Engineer: The target is an HTH araC/xylS-type domain-containing protein from an unclassified Paenibacillus, possibly just one domain of it: MFETIAEEARNQLLHGRTFADQVYKWVTRCMPSSFPSVKDAASNFNVSVRTLQSNLKQEQATYNQLFNKARMEFAVHYLKIPHFTVGEIAYLLQFSEPSAFQSAFKRWTGLPPGQFRETCRYKQRGVPYNK

The starting binder is a nanobody: EVQLVESGGGLVQAGGSLRLSCAASGFIFSNYQFYWYRQAPGKEREWVAAINVLGITSYADSVKGRFTISRDNSKNTVYLQMNSLKPEDTAVYYCNVREPFDPENPKDYWGQGTQVTVSS

Co-folded model of the target and the binder:
Amino acid sequence: MFETIAEEARNQLLHGRTFADQVYKWVTRCMPSSFPSVKDAASNFNVSVRTLQSNLKQEQATYNQLFNKARMEFAVHYLKIPHFTVGEIAYLLQFSEPSAFQSAFKRWTGLPPGQFRETCRYKQRGVPYNK
Amino acid sequence: EVQLVESGGGLVQAGGSLRLSCAASGFIFSNYQFYWYRQAPGKEREWVAAINVLGITSYADSVKGRFTISRDNSKNTVYLQMNSLKPEDTAVYYCNVREPFDPENPKDYWGQGTQVTVSS
């Protein structure tokens, strides 16, 4: 009770930028060196997990939303680098297996990773896929 | 809490153009994928176009080259530019939004729709 009230007052004092934006920026700085849990995020912002989740909910966000958006951004970055295979990217982003990465990436972007990569290569060359 | 409001529908002659808008509120706009669907009388709702969080677009074969979906994150608005309209494009057009990043909290919302009527 006491800690929750103090945490809510502190969040109100962060006027001028959203709490969700701060969490997202922090998650983005941790990656790809680390992949922080909701517990790690709560510790970083000196709040309980419940308070972190409540504050994000007030902004109509969830920790998983922000975490996986960050993973998608890094996936897009790695897919533009010719030397990384889809399987290597899955490992770098801490998926248990390449098929899990492929399913998640398709859910996030609407395209499988291999097809997304081909689209990026096509646009980079400036030449139509079928001459 | 979540609202999707379509506008820009109306009556247009074949060969004409319309621009539909979908104004969105109640969520972080940039985290969502947007879709246009349409439903003609007596038919099932069919997918028309999509735009993902990266701005990548896709289209149904029946509208490729004639329709363009776009998004303006600064205005929380999705657009459907419809050119070279045909009578078979006559339908109620719906905006649909989906949250792709948190499958434990799925979000799938629909607008009320806007009527497009193309006369021959």
């Amino acid at each position: 009770m006491f800690e929750t009230i103090a945490e809510e007052a502190r969040n109100q004092l962060l006027h001028g930028r959203t709490f969700a934006d701060q969490v997202y920026k922090w998650v983005t700085r941790c990656m790809p060196s680390s992949f922080p849990s909701v517990k790690d995020a709560a510790s970083n912002f000196n709040v309980s997990v419940r308070t972190l989740q409540s504050n994000l909910k007030q902004e109509q966000a969830t920790y998983n939303q922000l975490f996986n958006k960050a993973r998608m951004e890094f996936a897009v970055h790695y897919l533009k680098i010719p030397h990384f295979t889809v399987g290597e990217i899955a490992y770098l982003l801490q998926f248990s297996e390449p098929s899990a990465f492929q399913s998640a990436f398709k859910r996030w972007t609407g395209l499988p990773p291999g097809q997304f990569r081909e689209t990026c290569r096509y646009k980079q060359r400036g030449v139509p896929y079928n001459k | 809490e979540v609202q999707l409001v379509e506008s820009g529908g109306g009556l247009v002659q074949a060969g004409g153009s319309l621009r539909l808008s979908c104004a969105a509120s109640g969520f972080i706009f940039s985290n969502y994928q947007f879709y246009w669907y349409r439903q003609a009388p007596g038919k099932e709702r069919e997918w028309v176009a999509a735009i993902n969080v990266l701005g990548i677009t896709s289209y149904a074969d029946s509208v490729k080259g004639r329709f363009t979906i776009s998004r303006d994150n600064s205005k929380n608005t999705v657009y459907l530019q419809m050119n070279s309209l045909k009578p078979e494009d006559t339908a109620v057009y719906y905006c649909n939004v989906r949250e792709p990043f948190d499958p434990e909290n799925p979000k799938d919302y629909w607008g009320q729709g806007t009527q497009v009527t193309v006369s021959s």

Where does it sit?

Analyst: On a mostly helical surface. The binder's CDR3 lies against target N64, Q65, N68, K69, M72 and W108, CDR2 against M72, V76, T109 and F116, and CDR1 reaches Q65, K69 and W108. Numbering is sequential along each chain, not an antibody scheme. Every structure and outcome here comes from a computed prediction, not an assay. Each step edits the parent sequence, meaning the best binder so far.

Engineer: Start with P to Y at position 100, where the CDR3 proline grazes target R107 and W108. What is the predicted effect on binding?

Analyst: Unfavourable: predicted binding suffers. The variant has no reliable placement, so contacts cannot explain why. Tyrosine may be too bulky here.

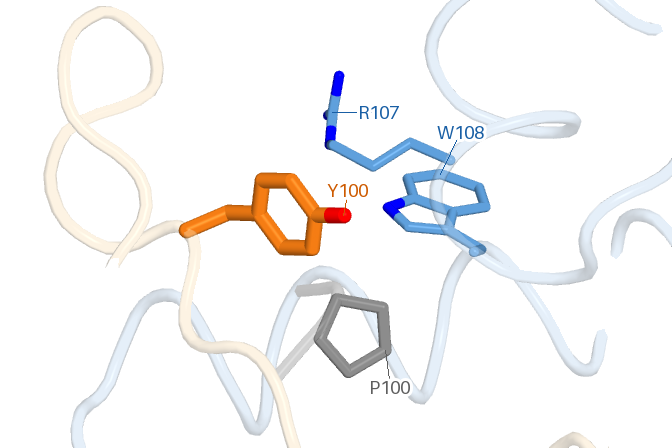
P to Y at position 100, overlaid on the parent's pose near target R107 and W108, with the old side chain gray, the new orange and target residues blue. These views use one predicted model apiece and draw its polar contacts as dashes; the discussion ignores those that don't recur across predictions.

Engineer: Does N to S at position 105 leave predicted binding unchanged? This CDR3 asparagine only brushes target T62.

Analyst: No, predicted binding goes up, and this becomes the parent sequence. Serine makes no lasting target contact, while binder I56 gains packing against target L111. The benefit is probably indirect.

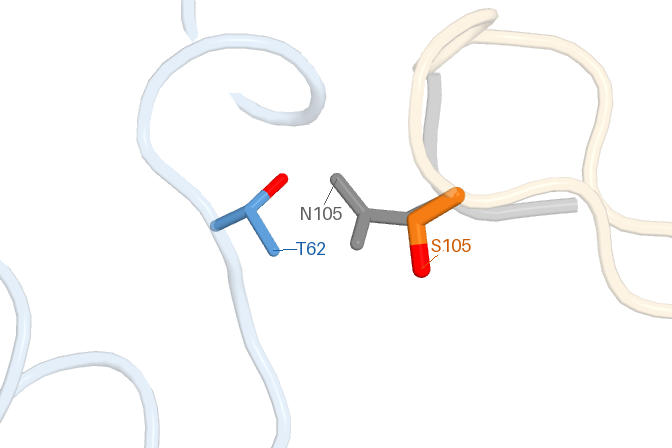
N to S at position 105, beside target T62.

Engineer: Take Y to L at position 32 with D to Q at position 102. Binder Y32 skims target Q65; D102 hydrogen-bonds to target T62 and N64. How does modelled recognition change?

Analyst: It worsens sharply, and no dependable pose emerges. The longer, neutral glutamine may miss aspartate's hydrogen bonds, but the edits cannot be separated.

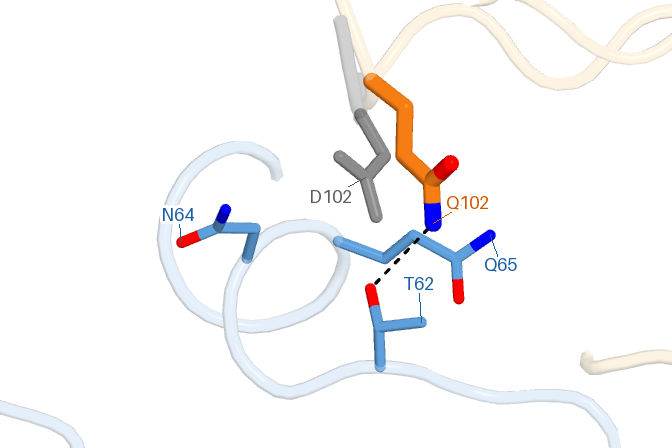
D to Q at position 102, near target T62, N64 and Q65.

Engineer: Rate I to Q at position 28 with E to L at position 99. Binder I28 lightly touches target E59, Q60 and A61; E99 hydrogen-bonds to target Q65.

Analyst: Very harmful, by the prediction, with no trustworthy placement. Leucine's side chain cannot hydrogen-bond to Q65, a plausible cause, though position 28 may contribute.

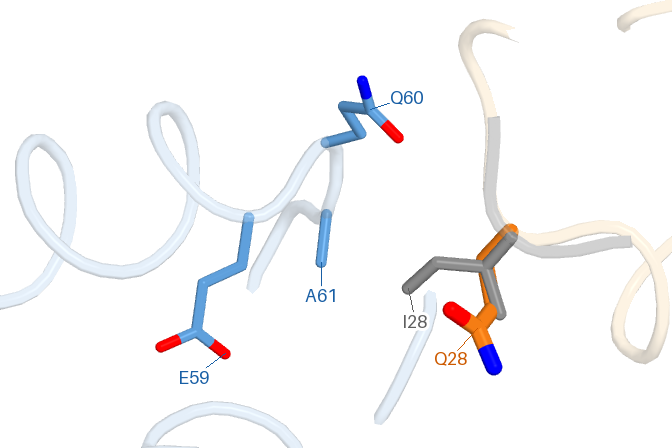
I to Q at position 28, overlaid on the parent's pose near target E59, Q60 and A61.

Engineer: Is affinity predicted to rise or fall with N to L at position 52 and D to S at position 102? Binder N52 hydrogen-bonds to target T109's backbone, and D102 to target T62 and N64.

Analyst: It is predicted to fall. Leucine packs against target T109 and G110, while serine merely grazes target T62 and Q65. Both positions lose their hydrogen bonds, and nonpolar contact apparently does not compensate.

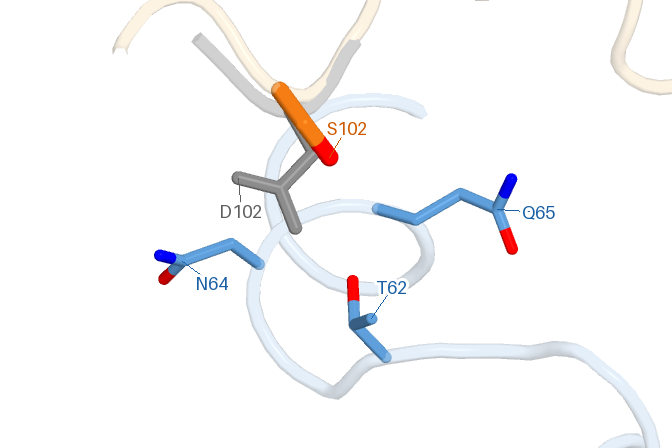
D to S at position 102, near target T62, N64 and Q65.

Engineer: Binder F101 rests against target Q65, N68, K69, M72 and W108, and its backbone hydrogen-bonds to N68. Binder P103 brushes N68. Would F to L at position 101 with P to N at position 103 be expected to bind less well?

Analyst: Yes, far less well, with no credible pose predicted. Leucine probably fills the ring's space poorly, and losing proline may loosen the loop.

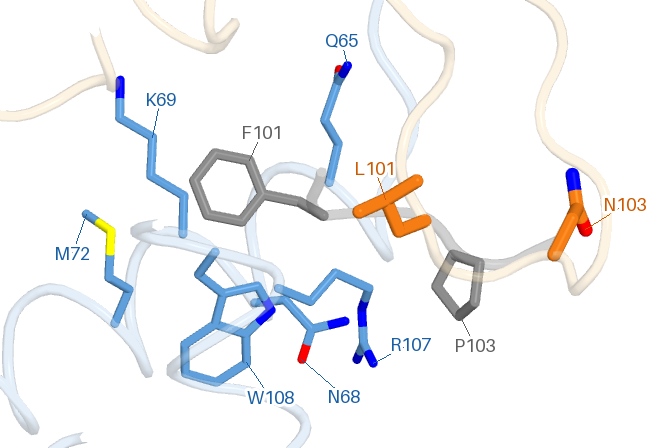
F to L at position 101 and P to N at position 103, overlaid on the parent's pose near target N68, M72 and W108.

Engineer: Characterise G to Q at position 26 with I to L at position 28. Both CDR1 residues graze target Q60, and I28 also target E59 and A61.

Analyst: Neutral: predicted binding is about the same, so the parent sequence stays. Glutamine finds no steady partner, leucine packs against target Q60, and binder I56 loses target L111. These small changes may cancel.

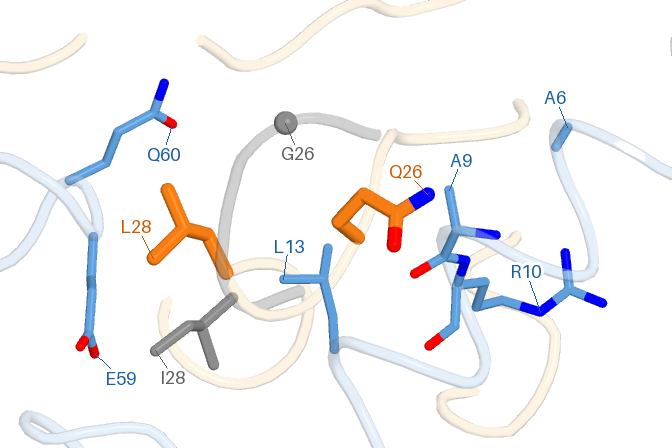
G to Q at position 26 and I to L at position 28, with the parent overlaid on the new pose, near target E59 and Q60.

Engineer: Do S to Y at position 30 and F to Y at position 101 leave predicted binding unchanged? Binder S30 skims target K69, and F101 sits among target Q65, N68, K69, M72 and W108.

Analyst: No, predicted binding goes down. Y101 keeps the ring's contacts, Y30 only brushes target R17 and K69, and binder V53 loses target M72. Either addition of bulk could be disturbing the fit.

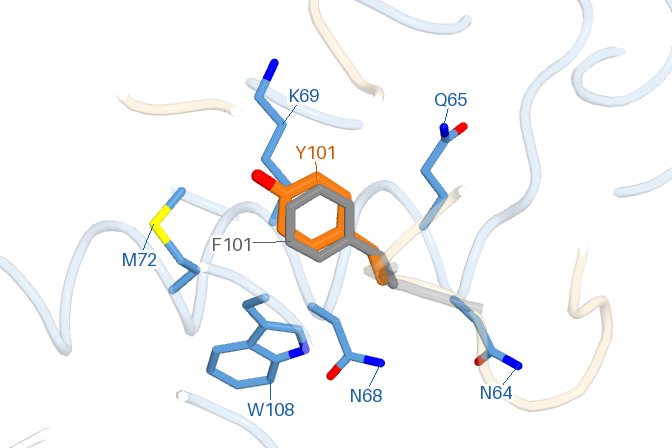
F to Y at position 101, among target Q65, N68, K69, M72 and W108.

Engineer: Binder N31 hydrogen-bonds to target K69, and E99 to target Q65. How do N to E at position 31 and E to H at position 99 alter modelled recognition?

Analyst: It worsens greatly, leaving no reliable pose. Glutamate beside lysine looks attractive on paper, but both existing hydrogen bonds are put at risk. This and the earlier pair that replaces E99 both fare badly, suggesting it matters without isolating it.

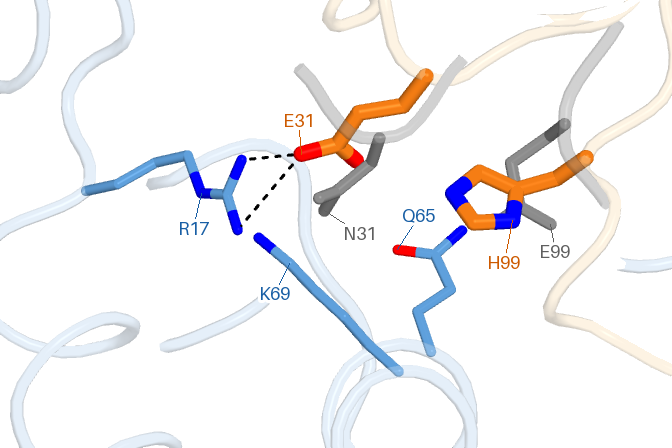
N to E at position 31 and E to H at position 99, near target R17, Q65 and K69.

Engineer: Rate G to N at position 26 with E to G at position 104. The old residues lightly touch target Q60 and N64, respectively.

Analyst: Neutral, most likely, and the parent sequence stays. N26 still grazes Q60, and G104 has no steady contact. Binder F27 gains target Q60 while binder L54 loses target F116, perhaps an even trade.

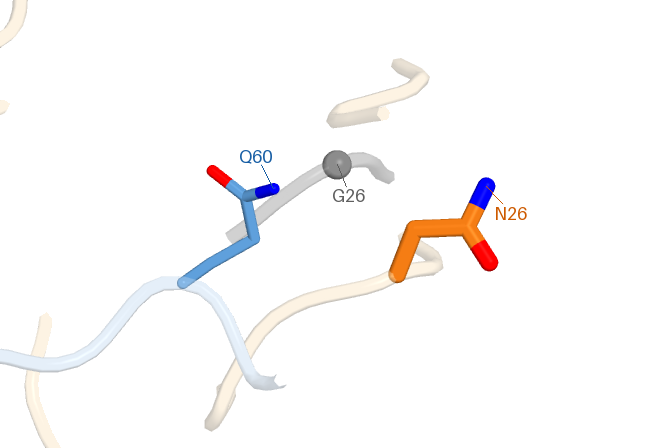
G to N at position 26, beside target Q60.

Engineer: Does predicted affinity rise or fall with N to L at position 31 and P to V at position 100? Binder N31 hydrogen-bonds to target K69, and P100 now rests against target W108.

Analyst: Predicted affinity rises greatly, and both edits enter the parent sequence. L31 packs against target L13, Q65 and K69, and V100 against target R107 and W108. Binder Y32 gains a hydrogen bond to Q65, while binder Q33 loses its bonds to the R107 and W108 backbone. Lysine and arginine have long hydrocarbon stems, so nonpolar packing may explain the gain, though neither edit earns it alone.

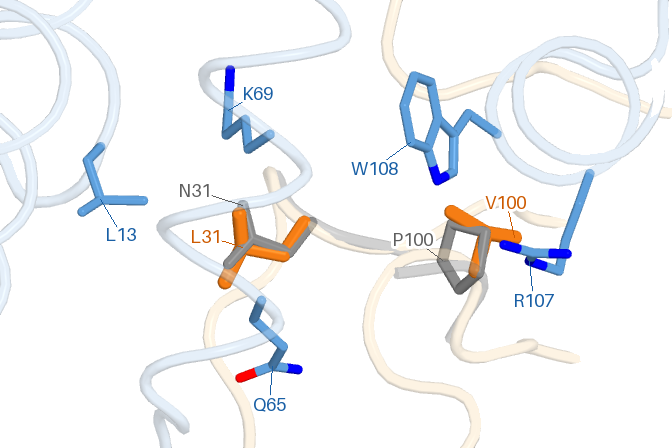
N to L at position 31 and P to V at position 100, near target L13, Q65, K69, R107 and W108.

Engineer: Would G to T at position 26 with L to F at position 54 be expected to bind less well? Binder G26 brushes target Q60; L54 nestles against target M72, V76 and F116.

Analyst: Yes, much less well in the model. The pose shifts, and threonine has no steady contact. F54 reaches target I5, V76, F105, T109, L111 and F116, but binder N52 loses its bond to T109, and binder I28 and L31 lose target A61 and Q65. The ring may pry the binder out of position, though threonine could also be responsible.

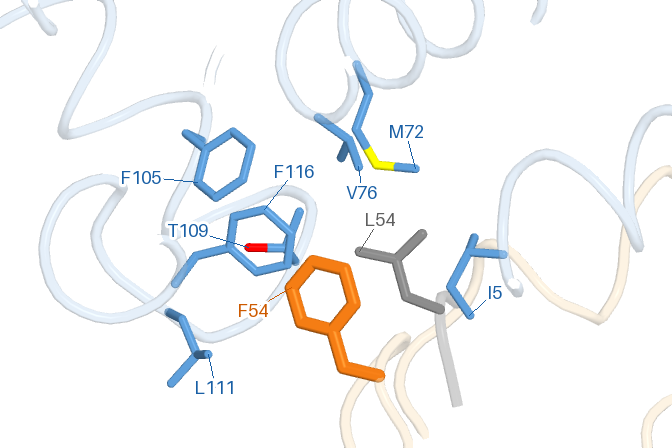
L to F at position 54, near target M72, V76, T109 and F116.

Engineer: Characterise I to L at position 28 alone. Isoleucine now packs against target Q60 and A61.

Analyst: Unfavourable: predicted binding suffers. The pose moves, and leucine only skims target A20, E59, Q60 and A61. The same edit sits in a neutral pair earlier, so isoleucine's shape may matter more once it is closely packed.

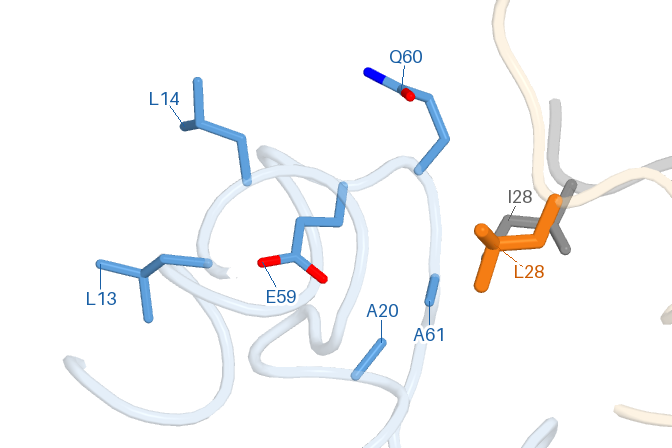
I to L at position 28, near target A20, E59, Q60 and A61.

Engineer: Does L to R at position 54 leave predicted binding unchanged? The leucine lies against target M72, V76 and F116.

Analyst: No, predicted binding drops steeply, with no dependable pose. A long, charged side chain probably suits this hydrophobic patch poorly.

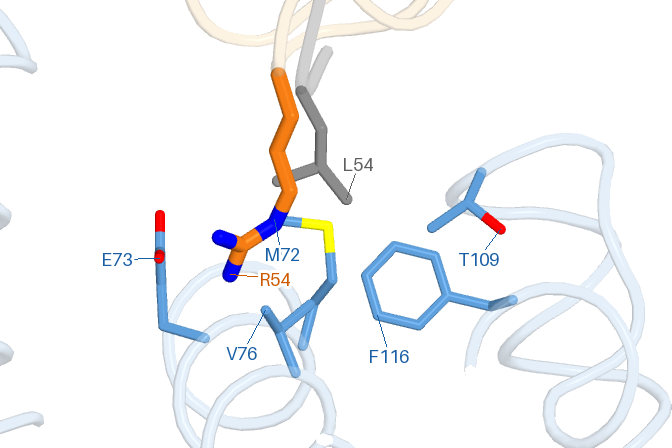
L to R at position 54, overlaid on the parent's pose near target M72, V76 and F116.

Engineer: Binder Y32 hydrogen-bonds to target Q65, and Q33 grazes target R107 through G110. How do Y to G at position 32 and Q to N at position 33 alter modelled recognition?

Analyst: It improves, and both edits are carried forward. Glycine makes no steady contact and binder V100 loses target W108, but N33 hydrogen-bonds to W108's backbone. The shorter amide may fit better, or glycine may let the loop adjust.

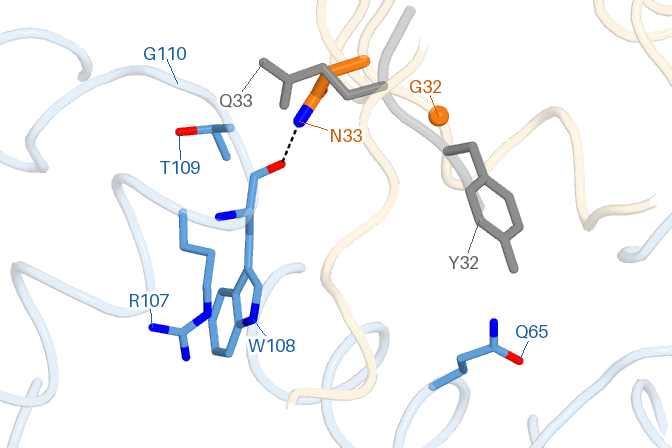
Y to G at position 32 and Q to N at position 33, near target Q65 and W108.

Engineer: Rate F to G at position 101. The ring still contacts target Q65, N68, K69, M72 and W108.

Analyst: Very harmful, by the prediction. Glycine makes only a backbone hydrogen bond to W108. Binder V100 and P103 find new contacts, but V100 loses target R107, binder L54 loses target T109, and binder D102 loses its bond to target T62. This lone edit suggests the ring anchors the interface.

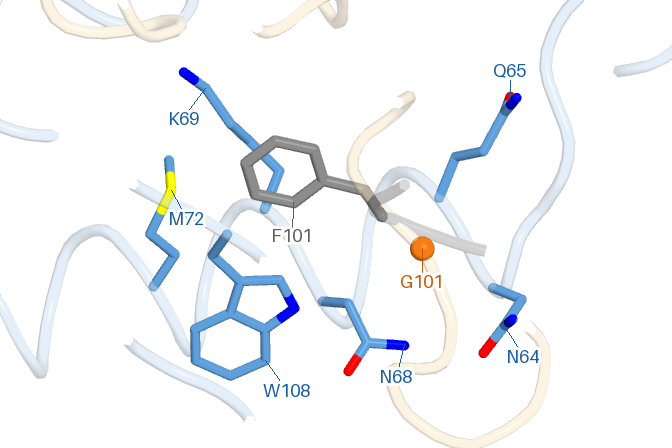
F to G at position 101, among target Q65, N68, K69, M72 and W108.

Engineer: Does predicted affinity rise or fall with I to L at position 56? This CDR2 residue packs against target L111 and F116.

Analyst: Neither, to any clear degree, so the parent sequence stays. Leucine keeps F116 but loses L111, suggesting some tolerance for a similar hydrophobic shape.

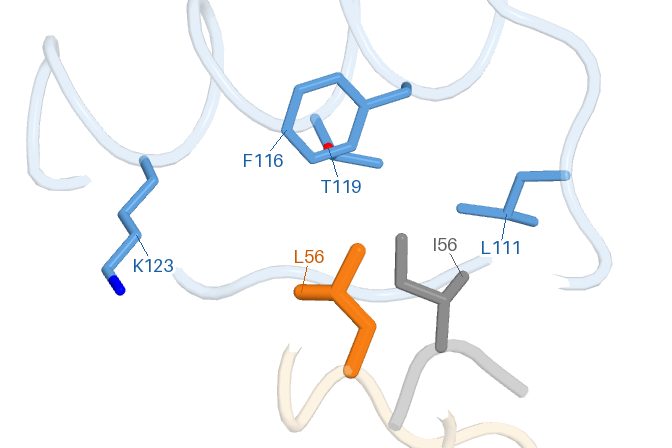
I to L at position 56, near target L111 and F116.

Engineer: Would G to H at position 26 be expected to bind less well? Glycine lightly touches target Q60.

Analyst: Yes, far less well in the model. Histidine just brushes target D21; binder I28 loses target R17, while binder V100 regains target W108. These contacts hardly explain so large a drop. Glutamine and asparagine are tolerated here in pairs on an earlier parent, so glycine is not always required.

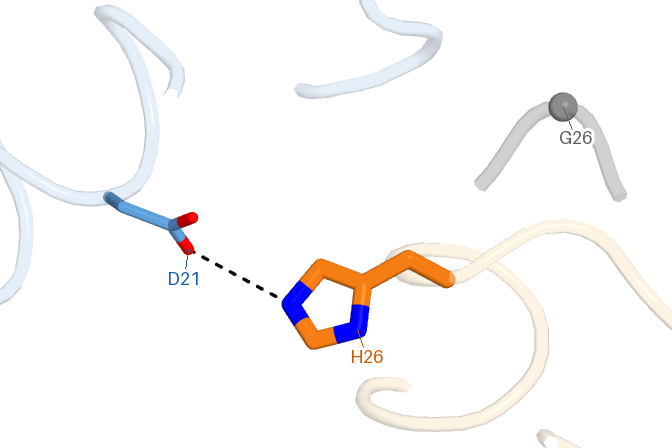
G to H at position 26, with the parent overlaid on the new pose, near target D21.

Engineer: Which design comes out best?

Analyst: The one with N to S at position 105, N to L at 31, P to V at 100, Y to G at 32 and Q to N at 33. It is predicted to bind far better than the start, with a confidently modelled interface: EVQLVESGGGLVQAGGSLRLSCAASGFIFSLGNFYWYRQAPGKEREWVAAINVLGITSYADSVKGRFTISRDNSKNTVYLQMNSLKPEDTAVYYCNVREVFDPESPKDYWGQGTQVTVSS

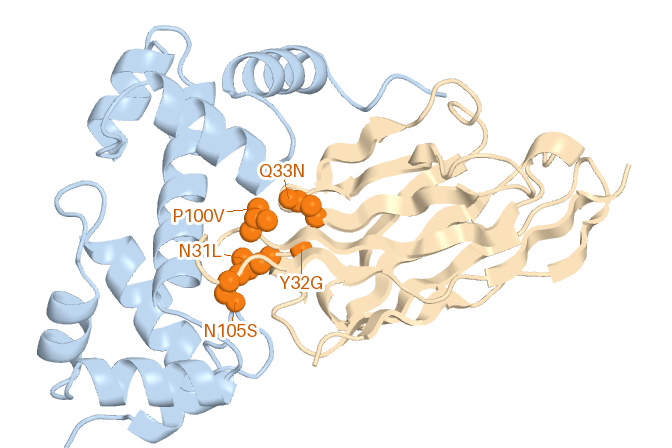
The whole final complex, target pale blue and binder pale orange, with side chains that differ from the start as orange spheres.

Engineer: What does this target want from a binder?

Analyst: The predictions favor phenylalanine at binder position 101, set among target Q65, N68, K69, M72 and W108, and leucine at 54 on the patch of target M72, V76, T109 and F116. Aliphatic binder residues surround these: I28 against target L14, R17, Q60 and A61, L31 against Q65 and K69, V100 against R107, and isoleucine or leucine at 56 against F116.

They also favor hydrogen-bonding side chains, though this rests on paired edits: binder N33 and N52 to the backbone of target W108 and T109, binder E99 to target Q65, and binder D102 to target T62 and N64. Small residues at binder positions 32 and 105 do well without steady contacts.

They disfavor removing the ring at 101, arginine at 54, tyrosine at 100, histidine at 26 and, once it is closely packed, exchanging isoleucine for leucine at 28.